User: What surface does this 91-residue minibinder cover on its target, a sigma factor-like helix-turn-helix DNA-binding protein from Vibrio mediterranei?

Target: MAKINKLSHAQFKTIVKLMHAKRNEKTMLCLEQLYVIEGLDKKTEFIESLEDWKLRKYVLNACDAFDKAFLIAAEFLNARNLDVRLKIAIRAYKKETSTDSLEILMLSYIEGLSQSEVSDRTGVNQSTVSREIKRYIEIEQIMAEIAYLFK

Starting binder: MSEEELEKAVEEMEEAVEEAEKIEEKAKKHHHHHHHELKKLEKMEKILDYYFHLGSKLVKKYPGHKKLTKLLVKFLQLDIEFEDLKEEIKD

Backbone model:
Amino acid sequence: MAKINKLSHAQFKTIVKLMHAKRNEKTMLCLEQLYVIEGLDKKTEFIESLEDWKLRKYVLNACDAFDKAFLIAAEFLNARNLDVRLKIAIRAYKKETSTDSLEILMLSYIEGLSQSEVSDRTGVNQSTVSREIKRYIEIEQIMAEIAYLFK
Amino acid sequence: MSEEELEKAVEEMEEAVEEAEKIEEKAKKHHHHHHHELKKLEKMEKILDYYFHLGSKLVKKYPGHKKLTKLLVKFLQLDIEFEDLKEEIKD
Repeated sequence: MAKINKLSHAQFKTIVKLMHAKRNEKTMLCLEQLYVIEGLDKKTEFIESLEDWKLRKYVLNACDAFDKAFLIAAEFLNARNLDVRLKIAIRAYKKETSTDSLEILMLSYIEGLSQSEVSDRTGVNQSTVSREIKRYIEIEQIMAEIAYLFK
Repeated sequence: MSEEELEKAVEEMEEAVEEAEKIEEKAKKHHHHHHHELKKLEKMEKILDYYFHLGSKLVKKYPGHKKLTKLLVKFLQLDIEFEDLKEEIKD
């Protein structure tokens, strides 16, 4: 995984799901062209070929975000313990994670408490507990897809 | 596992948190492009992963243990903070 020059379209799209900020379509098309079609050995050449200085800036920022998401995915795949994998998945979803959110996820997925038990233990209302768990389920699905596509 | 062994494990986890916080504080103060601060963070992350795994097993055996629960949450918080700090140090 660490020495991949090109990604498949499916691999690229999965890593994009771990990126937090939405980016415009033109930026994402450039990003896909680089990571899927051109290859990373052509990165400098590709970026320099972009004549629009605003587009060049947006693509560079998107590359940085993509590379960070890719490193998180790589870390997840290299982790041996399921609880450590869970920790990495939690970090992948929330860049600014409140203490309440971390406790909710830890009690639910590490201790195995029901949502009502988590609500009682934390003092957080059950609708908030439910929303945090739903958000995490989305990350869990992305990580399962990554585990399949990057075998 | 005896109660003494659990108490010792909890103390080791607490010491790991304290050491991680010292490393974090030093790295924030010496923010200027210090590769050996990055290396210290990476080494401490492996120790934190070890204790997170241990604590995860223990909290399942001793459900409702408030100190274990609090420590596990702290480890999750440190994981996020260490990643943010490593990004800042790199550039």

Model: Its second and third helices cover a mostly helical surface, where the target's nonpolar Ile90, Leu102, Met106 and Ile110 lie among charged residues such as Asp83, Lys87 and Glu111. All structures and binding verdicts here are predictions, not measurements.

Each candidate carries binder mutations and is compared with the reference, the best design so far.

User: Is p.Thr69Ala + p.Gln77Glu harmful or helpful?

Model: Very harmful, by prediction. In binder helix 3, Thr69 rests against target Met106 and hydrogen-bonds to target Arg121, while Gln77 grazes target Thr99 and Leu102. Alanine removes the hydroxyl and glutamate adds a charge, but the candidate cannot be placed reliably, so the cause is unclear.

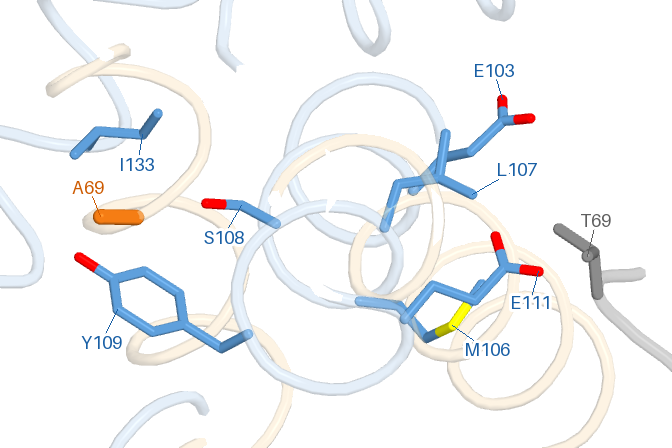
Here p.Thr69Ala is overlaid on the reference pose near target Met106 and Glu111, with the old side chain gray, the new orange and target residues blue. Throughout, dashed lines are the polar contacts of just the one model drawn; only those that persist from model to model count as bonds in the text.

User: Is p.Lys60Leu + p.Asp79Arg worse at binding than the reference?

Model: Yes, it is predicted to be far worse. Binder Lys60, in helix 2, lies against target Ile110, and binder Asp79, in helix 3, against target Lys87. Arginine might repel that lysine, though no dependable new arrangement emerges.

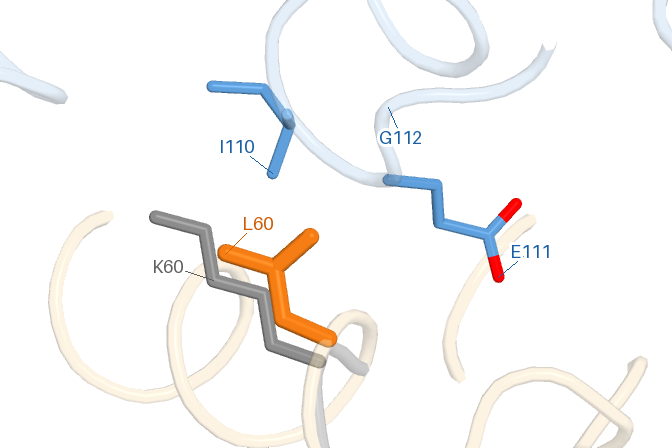
The p.Lys60Leu mutation is superimposed on the reference pose beside target Ile110 and Glu111.

User: What's the effect of p.Phe52Trp + p.Gly64Glu on binding?

Model: Negative, and strongly so in the model. In binder helix 2, Trp52 keeps phenylalanine's contacts with target Asp83 and Lys87, reaches target Ile110 and hydrogen-bonds to the Asp83 backbone. Binder loop residue 64 loses its faint contact with target Glu111 and Arg121. The binder also shifts, so the larger side chains may gain local contact at the expense of overall fit.

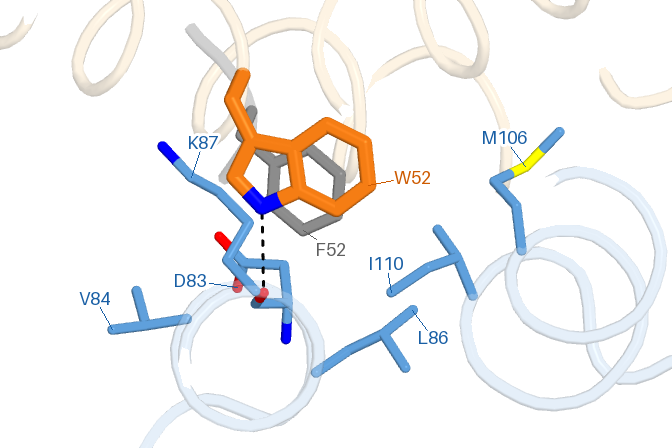
The p.Phe52Trp mutation appears with target Asp83, Lys87 and Ile110.

User: Does p.Asp49Trp + p.Phe52His + p.His53Lys hurt or help?

Model: It hurts predicted binding badly. Three helix 2 interactions are at stake: Asp49's salt bridge to target Lys87, Phe52's packing against target Asp83 and Lys87, and His53's hydrogen bond to target Asp83. The new residues have no trustworthy placement, and the blame cannot be divided.

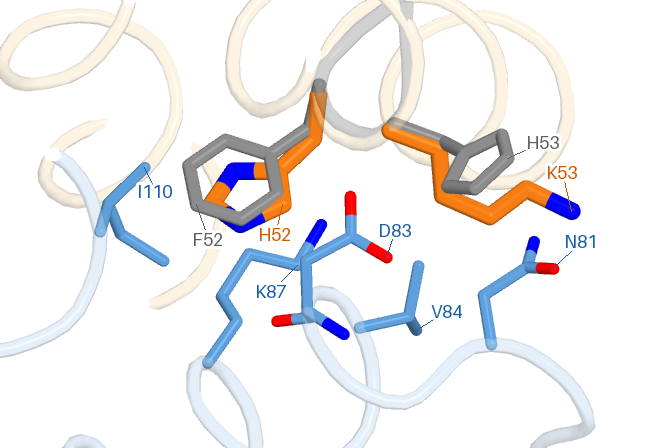
An overlay on the reference pose shows p.Phe52His + p.His53Lys near target Asn81, Asp83 and Lys87.

User: Does p.Leu72Val + p.Leu76His bind worse than the reference?

Model: Yes, far worse, as computed. In helix 3, Leu72 meets target Met106, and Leu76 nestles among target Lys87, Ile90, Leu102 and Met106. A shorter valine and a polar histidine probably suit this greasy patch poorly, although the resulting complex is too uncertain to read.

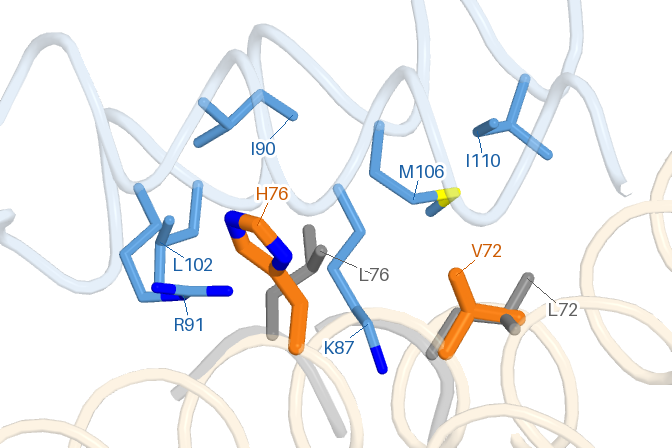
The pair p.Leu72Val + p.Leu76His is laid over the reference pose by target Ile90, Leu102 and Met106.

User: What's the effect of p.Leu76Ile + p.Asp79Tyr?

Model: Negative, with a clear predicted drop. Binder Ile76 keeps target Ile90 and Leu102 but loses Lys87 and Met106, perhaps because isoleucine branches closer to the backbone. Binder Tyr79 retains target Lys87 and adds Arg91, while binder His53 loses its packing against target Asp83. The starting design remains the reference.

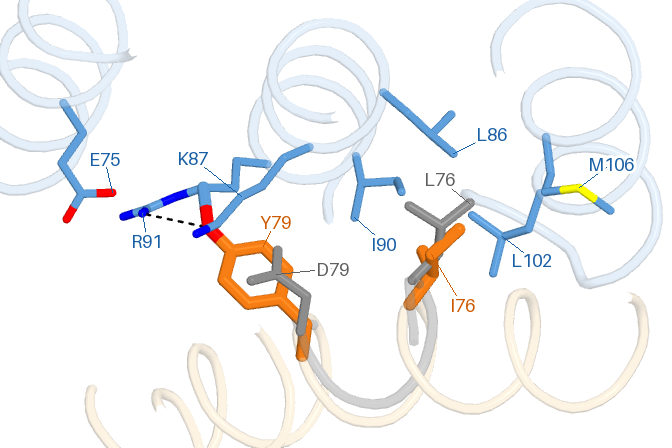
Target Lys87, Ile90, Arg91 and Leu102 are drawn around p.Leu76Ile + p.Asp79Tyr.

User: Is p.Val59Ile + p.Lys60Arg harmful or helpful?

Model: Helpful, the prediction suggests, and this becomes the reference. In helix 2, Ile59 meets target Glu111 as valine does, with an extra carbon available. Where Lys60 simply leans on target Ile110, Arg60 hydrogen-bonds to its backbone. Either change could account for the gain.

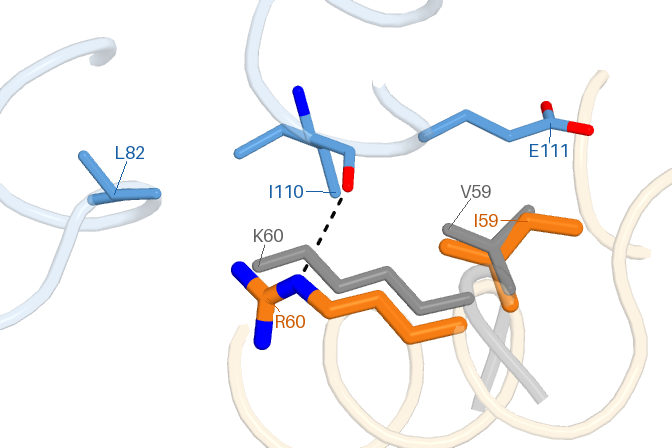
The pair p.Val59Ile + p.Lys60Arg appears beside target Ile110 and Glu111.

User: Is p.Ser56Ala + p.Arg60Gln + p.Ile80Val worse than that reference?

Model: No, their predicted binding is comparable, so the reference stays. In helix 2, Ala56 keeps serine's contact with target Asp83, and Gln60 preserves the bond to target Ile110's backbone. In helix 3, Ile80 sits against target Ile90 and Leu102, whereas valine only skims Ile90. That trimming seems tolerable in this combination.

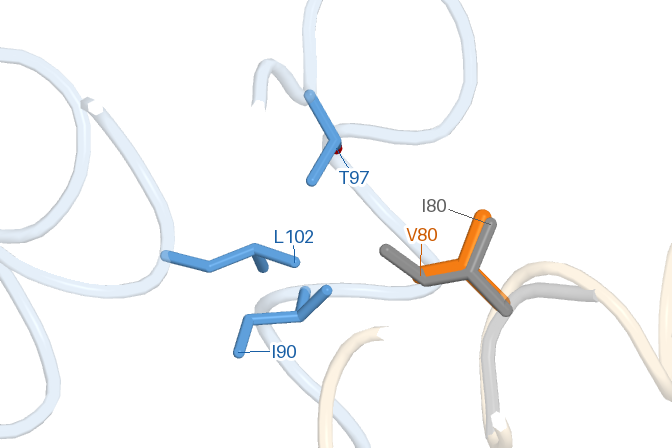
The p.Ile80Val mutation is shown with target Ile90, Thr97 and Leu102.

User: How does p.Asp49Val + p.Glu87Arg affect binding?

Model: Negatively, by a wide computed margin. Two salt bridges vanish: binder Asp49 to target Lys87, and binder Glu87, in helix 3, to target Lys68. The new arginine also approaches the target's positive Arg91. Contacts rearrange elsewhere, with new salt bridges but lost packing and another like-charge pair. Poorer charge matching is a plausible cause.

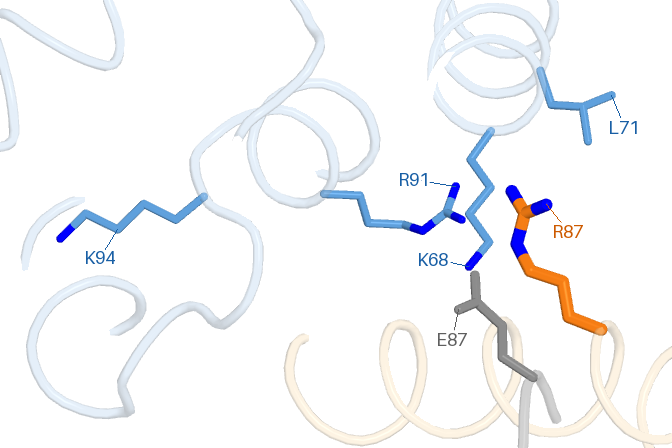
Target Lys68, Arg91 and Lys94 are drawn near p.Glu87Arg.

User: Does p.Arg60Gln + p.Leu76Gln hurt or help?

Model: It hurts greatly in the prediction, leaving no credible binding arrangement. Binder Gln60 is tolerated in an earlier candidate, so suspicion falls on Gln76, which would bring a polar amide to target Ile90, Leu102 and Met106.

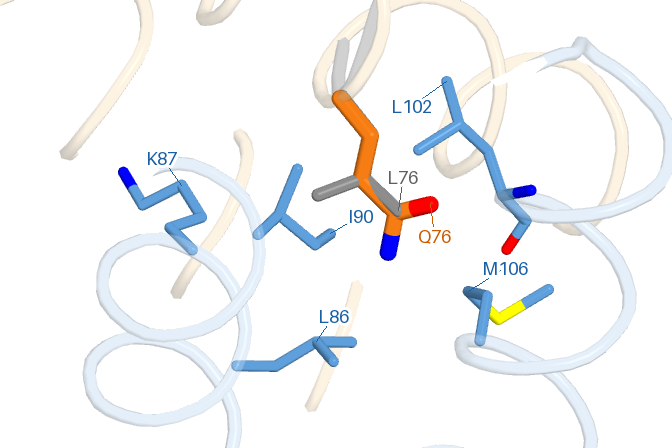
The p.Leu76Gln mutation is overlaid on the reference pose among target Ile90, Leu102 and Met106.

User: Is p.Arg60Tyr + p.Leu76Ile worse than the reference?

Model: Yes, it is expected to bind far worse. Tyrosine may fail to reproduce arginine's bond to target Ile110, and isoleucine may fit the nonpolar patch less well than leucine. The modelled geometry is too doubtful to confirm either idea.

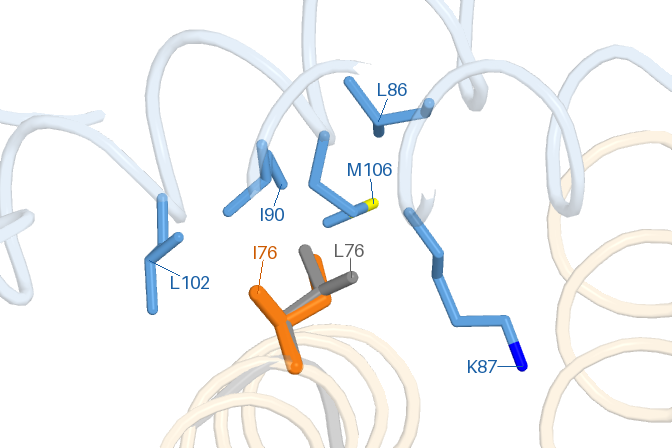
Superimposed on the reference pose, p.Leu76Ile appears with target Lys87, Ile90 and Met106.

User: What's the effect of p.His53Phe + p.Ile59Ser?

Model: Negative, with a large predicted loss. Phenylalanine cannot make binder His53's hydrogen bond to target Asp83, and serine offers target Glu111 less packing surface than isoleucine. Either could matter, but the new contacts remain unresolved.

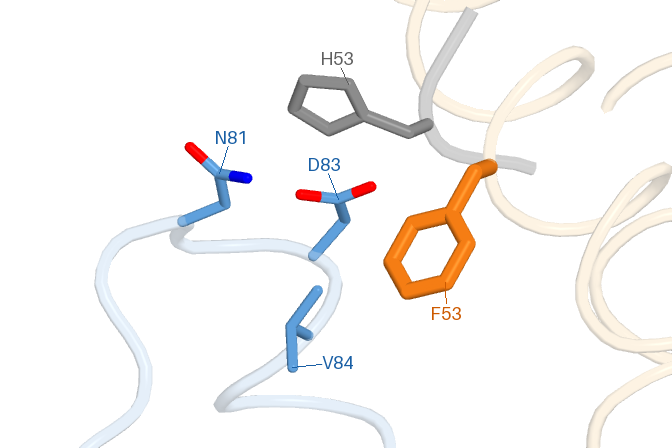
The p.His53Phe mutation is laid onto the reference pose near target Asn81, Asp83 and Val84.

User: Is p.Glu45Gln + p.Glu87Asp harmful or helpful?

Model: Helpful, going by the model, and both mutations carry forward. In helix 2, Glu45 has no lasting target contact, while Gln45 brushes target Arg91. Binder Asp87 keeps the salt bridge to target Lys68. Elsewhere, binder Asp79 gains a bridge to target Arg91, and binder Asp84 meets target Lys95. The shorter acid may let helix 3 settle better, though neither mutation is tested alone.

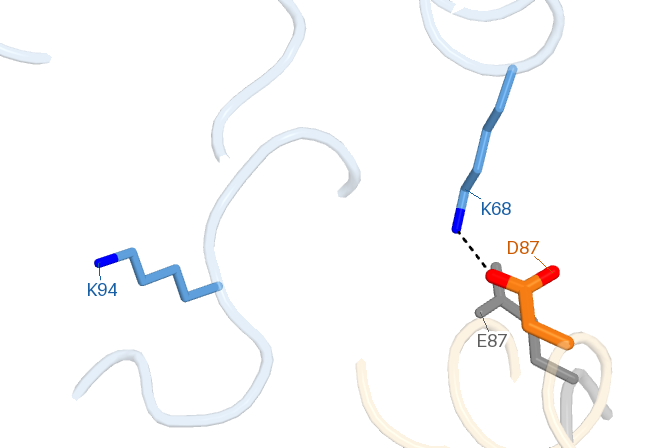
The p.Glu87Asp mutation is shown beside target Lys68 and Lys94.

User: Does p.Lys26Glu + p.Gln77Glu bind worse than the updated reference?

Model: No, they are comparable in the prediction, and neither mutation is kept. Binder position 26, in helix 1, makes no consistent target contact either way. Binder Glu77 turns glutamine's light touch on target Thr99 and Leu102 into packing, with a hydrogen bond to Thr99. Those additions bring no evident advantage.

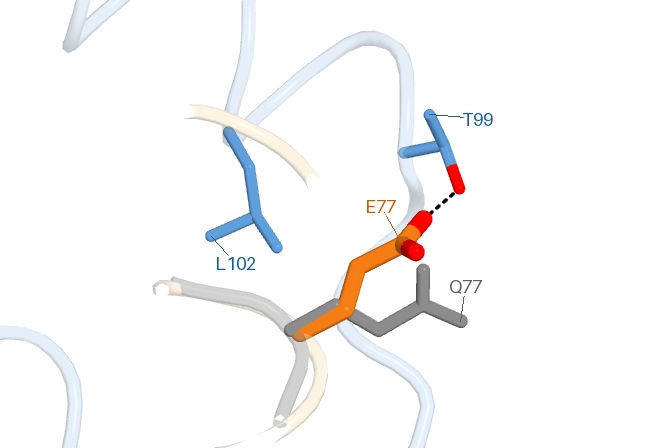
Target Thr99 and Leu102 accompany p.Gln77Glu.

User: What's the effect of p.His34Asn + p.Lys61Glu + p.Thr69Ala?

Model: Positive, as computed, making this the reference. Binder positions 34, in a loop, and 61, in helix 2, have no persistent target contact before or after. Binder Ala69 gives up the hydrogen bond to target Arg121 and only grazes target Met106, which binder Val73 now contacts. The contacts don't clearly explain the gain.

Both mutations of the first candidate have now appeared separately without a predicted loss, so their combination or the surrounding sequence may matter.

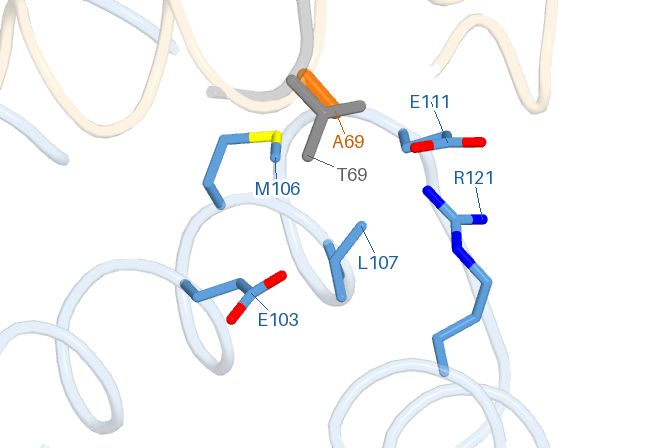
The p.Thr69Ala mutation appears with target Glu103, Met106 and Arg121.

User: Is p.Ile59Lys + p.Leu72Ile harmful or helpful?

Model: Very harmful, according to the prediction. Binder Ile59 lies against target Ile110 and Glu111, and binder Leu72 against target Met106. Lysine could pair with the glutamate but sacrifices compact nonpolar bulk, while isoleucine changes the shape facing the methionine. With the candidate's placement uncertain, disrupted packing is only an inference.

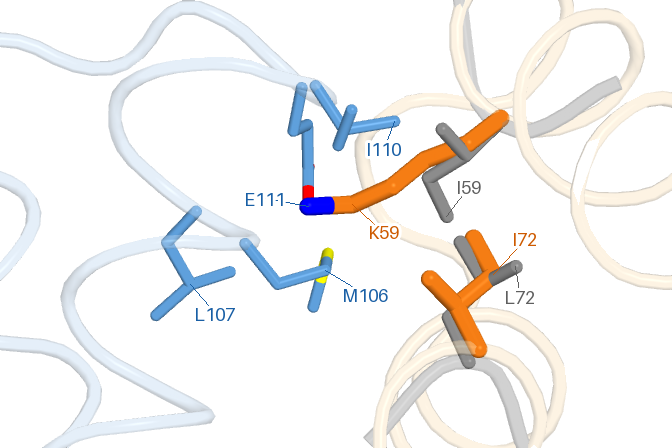
An overlay on the reference pose shows p.Ile59Lys + p.Leu72Ile by target Met106, Ile110 and Glu111.

User: Which design is best overall?

Model: The one carrying p.His34Asn + p.Glu45Gln + p.Val59Ile + p.Lys60Arg + p.Lys61Glu + p.Thr69Ala + p.Glu87Asp. It is predicted to bind far better than the start, and its interface is modelled with confidence.

Final binder: MSEEELEKAVEEMEEAVEEAEKIEEKAKKHHHHNHHELKKLEKMQKILDYYFHLGSKLIREYPGHKKLAKLLVKFLQLDIEFEDLKDEIKD

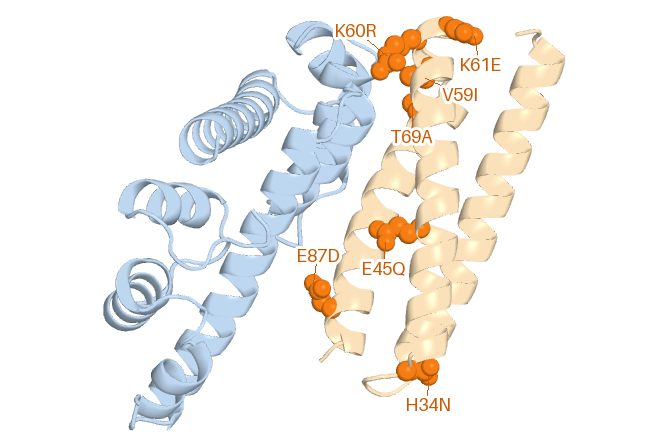
The whole final complex shows the target pale blue, the binder pale orange and side chains that differ from the start as orange spheres.

User: What does this target want from a binder?

Model: The predictions favor a nonpolar center on binder helix 3, with Leu72, Val73, Leu76 and Ile80 covering target Ile90, Leu102 and Met106. Around it they favor acids facing the target's positive charges: binder Asp49 with target Lys87, binder Asp79 and Glu83 with target Arg91, and binder Asp87 with target Lys68.

On binder helix 2, they favor Phe52's ring, a hydrogen-bonding His53 and a small residue at 56, all against target Asp83. Binder position 59 suits a branched nonpolar residue, and position 60 a donor such as arginine or glutamine for target Ile110's backbone.

They argue against replacing binder Leu72 or Leu76, even with isoleucine, making position 59 polar, enlarging Phe52, or removing or reversing the salt-bridging acids. Each warning comes from mutations made in combination, so none is an isolated effect.